Scientist: The target is 3-hydroxybutyryl-CoA dehydratase from Bacteroidota, and the design is a 65-residue minibinder.

The target sequence is: MEFINLKTPLNTNDFEVGQKFLFGPISLSEQEIIEFAKINDPLPFHIDTNVAQKSVFKSLVASGSQLFTVFYKNQVIPIIGHTIIAGLEINNWKFLLPVFPNQPYIPSLTITYIKFNTIKKHAAVKWFYEFKSAKYELVQSLEITSLHKIS

The starting binder is: SKESIAEQKRRLAKAYAKAVATLLKDGENDDAATVARVVKDWGLYEIMVKFMSDDERKKIERLLQ

The predicted pose of the binder on its target:
């Protein structure tokens, strides 16, 4: 069963393994891609459209981290950021297909593991991130484990 | 401020309506249909179509047949 949590802030006691959340689509403009790359990842195929067109990608392509960074800032932090004590680890970041400008990408988030500690009033939670293209093909996935306060 | 669940569903459905409309405008009809099916699987299709023009709605309905 899939769950939708669209922007209501969640409390840690409400987390359940298997909860899945659909989020709004993300599209990156060429300018957004270029500006992000100039600061964070200044490889020529992320910045120069002529170089990118001659590359194996045959188009400008976003930096690997950009889609997650935009998603996390704009859509994830508003619902769970108030519970986060610390990030613990990031695992298995897979870059399976390129991210192209002006295409919608469909993000979803799944809780795959929770360990509650009621004495210390926190939980370690594993969040599985998936980003799919308009063809519904997996473009990226990653796992983030974070520590969340219960109250 | 906090949005109600109904407001959240409308905002999400509107975002997907824009994405589907853009795909239709660009001639990406198969992709548009795929995204619309995702929206339908999540129970947001009837809300989404309210944010689309009559021409867009009729086109996506044909593609989903």
């Amino acid at each position: 069963m899939e769950f939708i949590n669209l922007k209501t802030p969640l409390n840690t006691n409400d987390f359940e393994v298997g909860q899945k959340f659909l989020f709004g689509p993300i599209s990156l403009s060429e300018q957004e891609i270029i500006e992000f790359a100039k600061i964070n990842d200044p490889l020529p195929f992320h910045i120069d459209t002529n170089v990118a067109q001659k590359s194996v990608f045959k188009s400008l392509v976003a930096s690997g981290s950009q889609l997650f960074t935009v998603f996390y800032k704009n859509q994830v932090i508003p619902i769970i950021g108030h519970t986060i004590i610390a990030g613990l680890e990031i695992n298995n970041w897979k870059f399976l297909l390129p991210v192209f400008p002006n295409q919608p990408y469909i993000p979803s988030l799944t809780i795959t593991y929770i360990k509650f500690n009621t004495i210390k009033k926190h939980a370690a939670v594993k969040w599985f991130y998936e980003f799919k293209s308009a063809k519904y093909e997996l473009v990226q996935s990653l796992e983030i484990t974070s520590l969340h306060k219960i109250s | 401020s906090k949005e109600s669940i109904a407001e959240q569903k409308r905002r999400l459905a509107k975002a997907y309506a824009k994405a589907v409309a853009t795909l239709l405008k660009d001639g990406e009809n198969d992709d548009a249909a795929t995204v619309a099916r995702v929206v339908k699987d999540w129970g947001l299709y009837e809300i989404m179509v309210k944010f689309m023009s009559d021409d867009e709605r009729k086109k996506i309905e044909r593609l989903l047949q």

Where does the binder sit?

Colleague: Its first two helices lie against a site made mostly of loops, including target residues L22 to P25, N102 to P107, A134 to Y136 and the N-terminal segment. The structures are computed rather than measured, so every effect on binding is a prediction. Each candidate is compared with the incumbent, the best design so far.

Scientist: What does A15I do in the binder's first helix?

Colleague: It ranks far lower, so the starting design stays. Binder A15 rests against target P25, and with isoleucine the model finds no reliable placement for the binder. A bulky, branched side chain probably cannot fit where alanine's methyl group meets the proline ring.

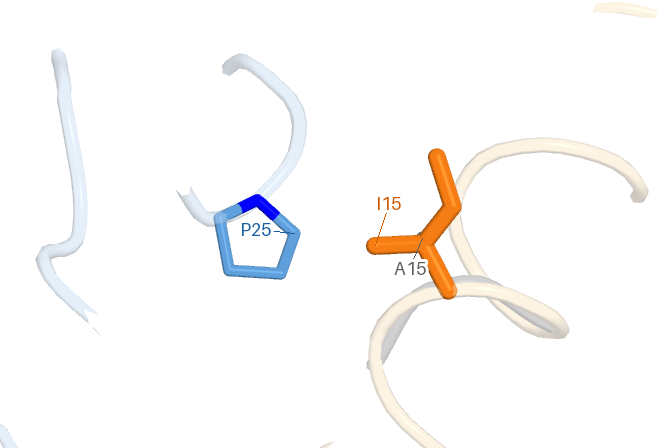
A15I is laid onto the earlier design's pose near target P25, with the old side chain gray, the new one orange and target residues blue. Each close-up shows one of several predicted models, with close polar atoms joined by dashes; only those that persist from model to model count as bonds in the text.

Scientist: What about K2R, in the binder's opening loop?

Colleague: It ranks about the same and is not kept. Lysine touches target P9, whereas arginine touches the neighboring T8. Both are long and positively charged, and one contact seems to serve as well as the other.

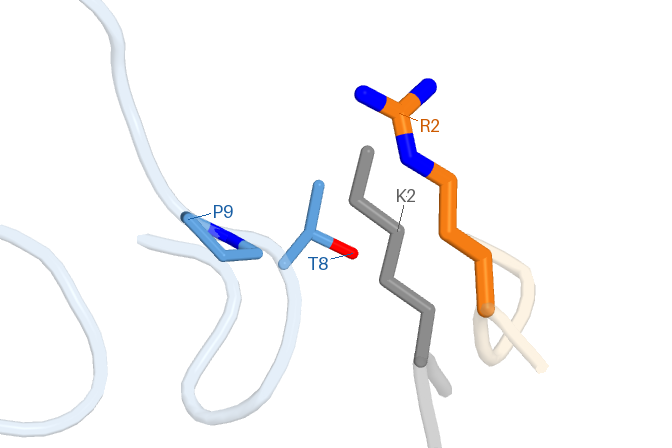
K2R is shown with target T8 and P9.

Scientist: How do I5V, A15R and Y16H fare together in the first helix?

Colleague: That candidate is a far poorer predicted binder and is dropped. In the incumbent, binder I5 has no steady contact, and A15 meets target P25. Binder Y16 lies against target L22, G24, P25 and I106 and hydrogen bonds to the backbone of F23. The mutated binder has no dependable pose. Arginine may crowd the proline and histidine may cover less surface than tyrosine, but their effects cannot be separated here.

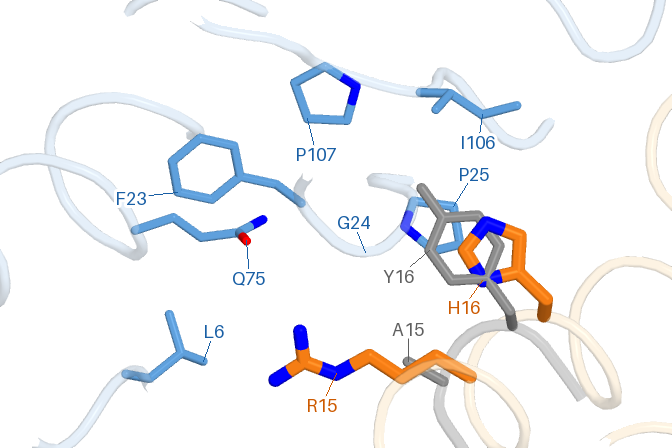
Y16H and A15R are shown with target residues including F23, G24, P25 and I106.

Scientist: And R11K, in the same helix?

Colleague: The prediction is essentially unchanged, so arginine stays. Binder R11 only grazes target K7, and lysine makes no lasting contact. The mutation preserves the charge at a position with little apparent role in the interface.

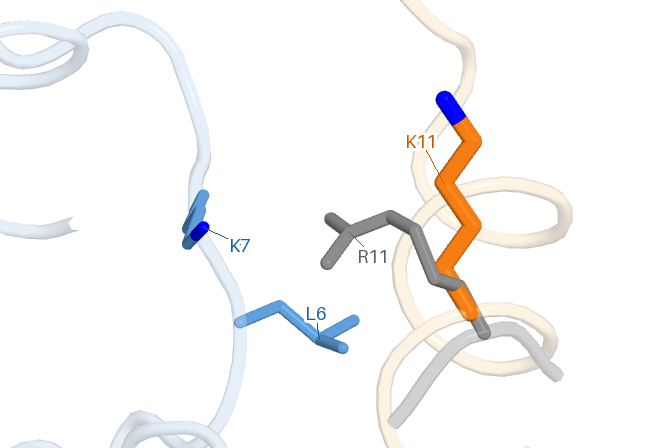
R11K is shown beside target L6 and K7.

Scientist: What happens with L12I, one position along?

Colleague: It comes out far ahead in the prediction and becomes the incumbent. Leucine contacts target L6 and F23, while isoleucine contacts L22 and F23. Elsewhere, binder A19 loses its contact with target P25. The two side chains are equal in size, but isoleucine branches closer to the backbone, a shape that may suit this hydrophobic stretch of the target loop better.

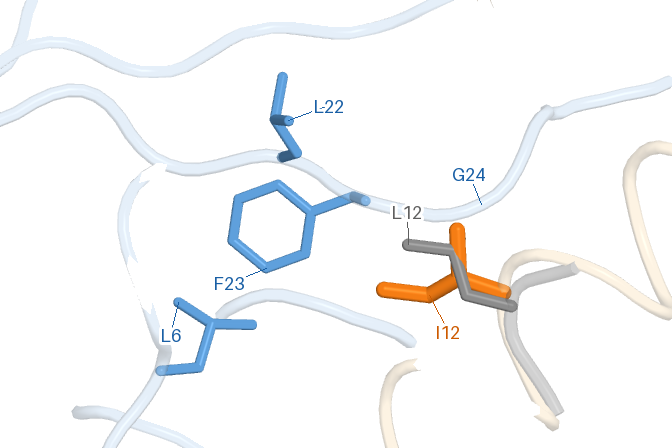
L12I is shown among target L6, L22, F23 and G24.

Scientist: How does W42N do, in the binder's second helix?

Colleague: By the model, it is less likely to bind, and tryptophan stays. In this incumbent, binder W42 spreads across target M1, F3, L22 and I106. Asparagine still touches L22 and forms a hydrogen bond to the backbone of F3. That bond apparently does not make up for the hydrophobic surface left uncovered.

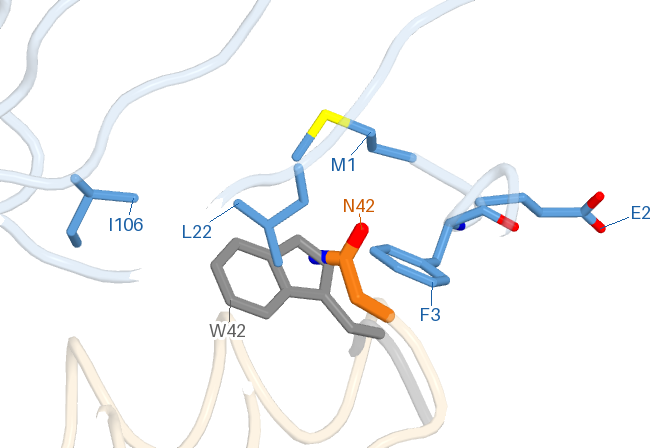
W42N is shown with target M1, E2, F3, L22 and I106.

Scientist: What about V35L, also in the second helix?

Colleague: This candidate ranks far lower and is set aside. Valine sits against target A134, whereas leucine reaches target I106 instead. Both are hydrophobic, so the likely difficulty is shape: the longer side chain may disturb the helix's close fit against the A134 loop.

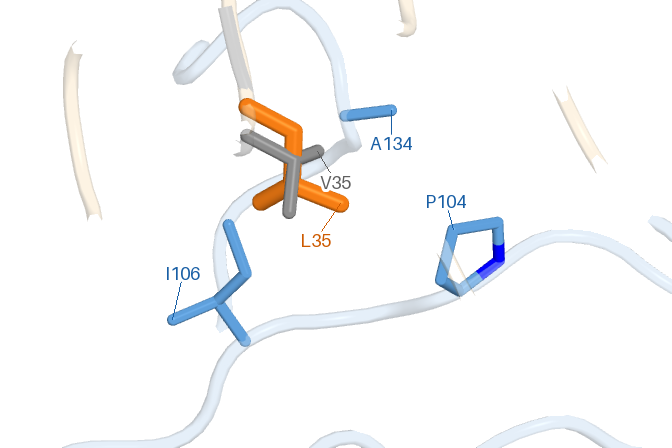
V35L is shown with target P104, I106 and A134.

Scientist: And the neighboring mutation, T34Q?

Colleague: It comes out behind in the prediction, so threonine remains. Binder T34 leans on target K135, and glutamine touches both K135 and Y136. The added contact does not explain the result, though holding a longer, more flexible side chain in place may carry a cost.

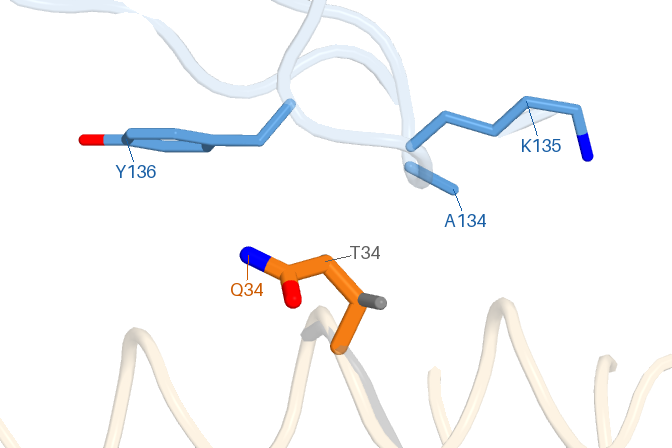
T34Q is shown beside target A134, K135 and Y136.

Scientist: What does E28Q do, in the loop between those helices?

Colleague: It gives a better predicted binder and is carried forward. Glutamate has no steady partner, while glutamine hydrogen bonds to target Q103. Binder L23 also gains a contact with target A134. Glutamine's neutral amide can both donate and accept hydrogen bonds, which plausibly makes it a better match for the target's amide than a charged carboxylate.

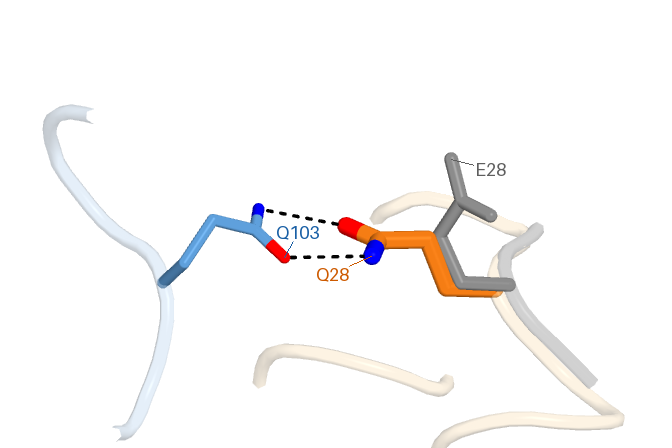
E28Q is shown with target Q103.

Scientist: Suppose D26N in the first helix is combined with D31S and W42F in the second?

Colleague: The combination ranks higher, and all three mutations enter the incumbent. Binder D26 has no steady contact, and asparagine just brushes target Q103. Serine at binder position 31 keeps the contact with target A134 but gives up aspartate's salt bridge to K135. At binder position 42, tryptophan touches target L22 and I106 in the preceding design, while phenylalanine touches F3 and L22.

Elsewhere, binder I12 gains target G24 and binder V38 gains target I106, while binder Y16 loses its hydrogen bond to the target F23 backbone. A smaller ring or the removal of two negative charges could help the binder settle, but no single mutation can take the credit.

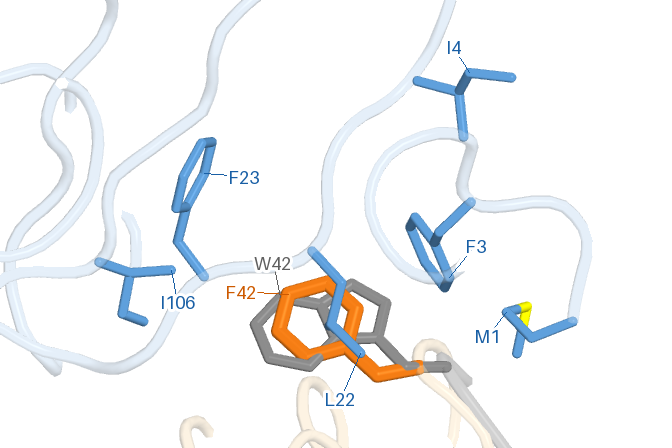
W42F is shown with target residues including F3, L22 and I106.

Scientist: What if I12L returns leucine to the first helix?

Colleague: That makes a poorer predicted binder, so isoleucine is retained. Leucine keeps target L22 and F23 but loses G24. Binder Y16 regains its backbone hydrogen bond to target F23, and binder A19 again meets target P25, apparently without compensating. Isoleucine is thus preferred in two different backgrounds, which supports the idea that its shape matters.

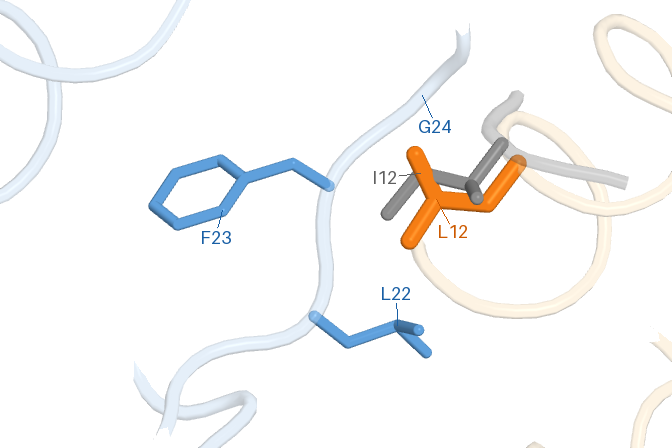
I12L is shown against target L22, F23 and G24.

Scientist: How does Q28L fare in the connecting loop?

Colleague: It is less likely to bind, by the model, and glutamine stays. Leucine's side chain cannot hydrogen bond and hardly reaches target Q103. Binder I5 and K9 also lose their contacts with target L6. With both glutamate and leucine ranking below glutamine, this position seems to favor a neutral, polar group.

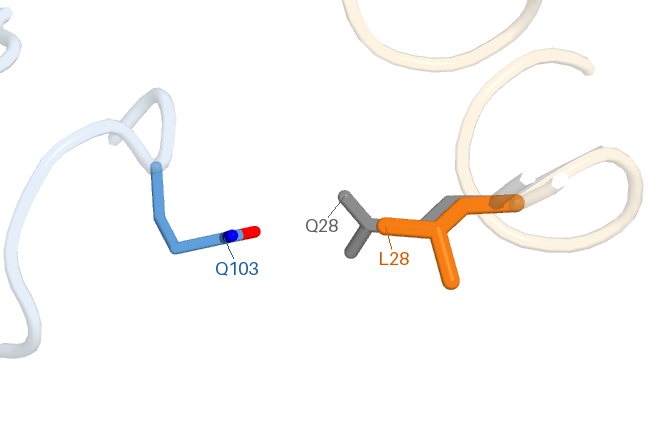
Q28L is shown near target Q103.

Scientist: What about F42L in the second helix?

Colleague: It comes out about level in the prediction, and the incumbent keeps phenylalanine. Both side chains contact target F3 and L22. Taken with the asparagine result, this suggests that the patch needs hydrophobic cover but does not require an aromatic ring.

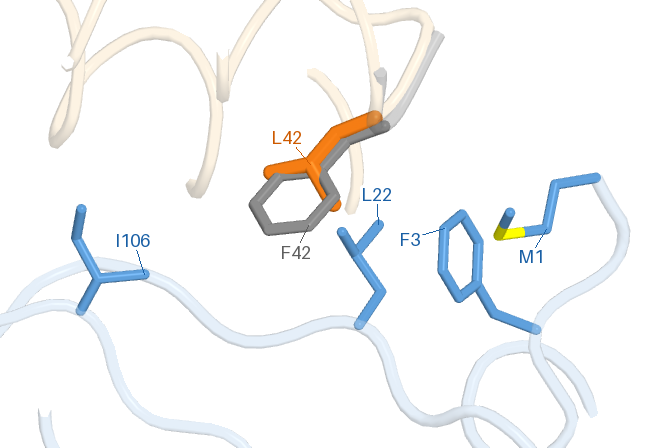
F42L is shown with target M1, F3, L22 and I106.

Scientist: And Y16L, in the first helix?

Colleague: The candidate falls far behind in the prediction and is not adopted. Binder Y16 lies over target G24 and P25, and with leucine the binder's placement becomes too uncertain to describe contacts. A flat ring can fit closely against glycine backbone and proline in a way that branched leucine probably cannot. The earlier candidate containing histidine here is consistent with a need for tyrosine's larger ring, though it carries other mutations.

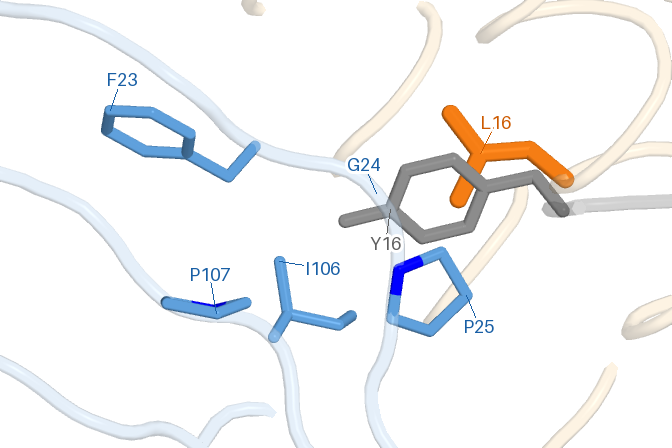
Y16L is shown with target F23, G24, P25, I106 and P107.

Scientist: What does L44I do, in the binder's third helix?

Colleague: The ranking hardly moves, so leucine stays. Either side chain touches target L22. This is the same chemical swap as at binder position 12, but here the contact appears indifferent to where the chain branches.

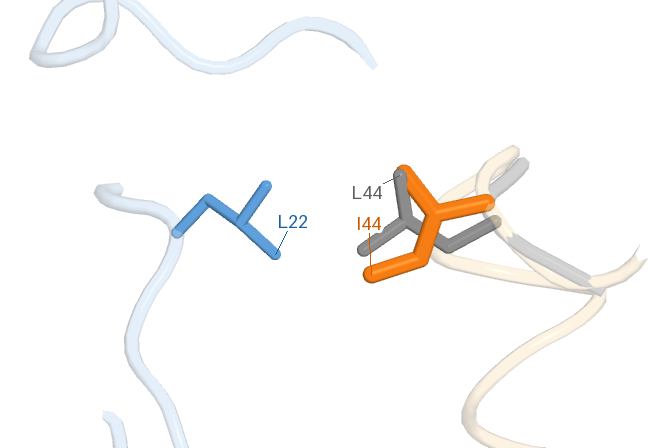
L44I is shown beside target L22.

Scientist: How does V35A do in the second helix?

Colleague: It is a far poorer predicted binder, and valine is kept. Alanine only skims target A134, which valine contacts steadily. Binder Y16 recovers its hydrogen bond to the target F23 backbone, binder T34 gains target A134, and binder F42 gains target I106, yet these do not rescue it. Since leucine also ranks far lower, the space seems sized for valine, with alanine too small and leucine too long.

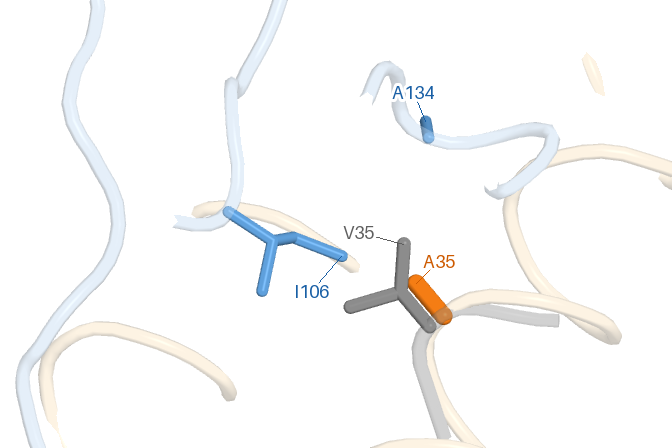
V35A is shown with target I106 and A134.

Scientist: Which design is best overall?

Colleague: The incumbent carrying L12I, D26N, E28Q, D31S and W42F. It ranks far higher than the start, and its interface is predicted with confidence.

Its sequence is: SKESIAEQKRRIAKAYAKAVATLLKNGQNDSAATVARVVKDFGLYEIMVKFMSDDERKKIERLLQ

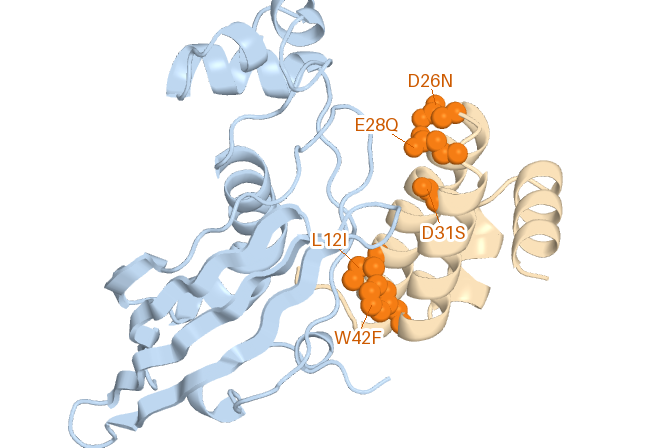
The whole final complex is shown with the target pale blue, the binder pale orange and the side chains that differ from the start as orange spheres.

Scientist: So what does this target want from a binder?

Colleague: The predictions favor closely fitted, largely hydrophobic side chains against its loops. Along target L22 to P25, that means isoleucine at binder position 12, a small alanine at 15 and a tyrosine ring at 16. Against target A134 and K135, they favor valine at binder position 35 and threonine over glutamine at 34. Target F3 and L22 suit a hydrophobic residue at binder position 42, either phenylalanine or leucine, and target Q103 suits a hydrogen-bonding glutamine at binder position 28. Binder positions 2, 11 and 44 tolerate the conservative swaps tried.

By the model, the changes to avoid in the binder are added bulk at 15, leucine at 12, 16 or 28, a larger or smaller side chain at 35, and a small polar one at 42. Extra contacts alone do not ensure a better predicted binder, and the fit at these key positions appears to matter more.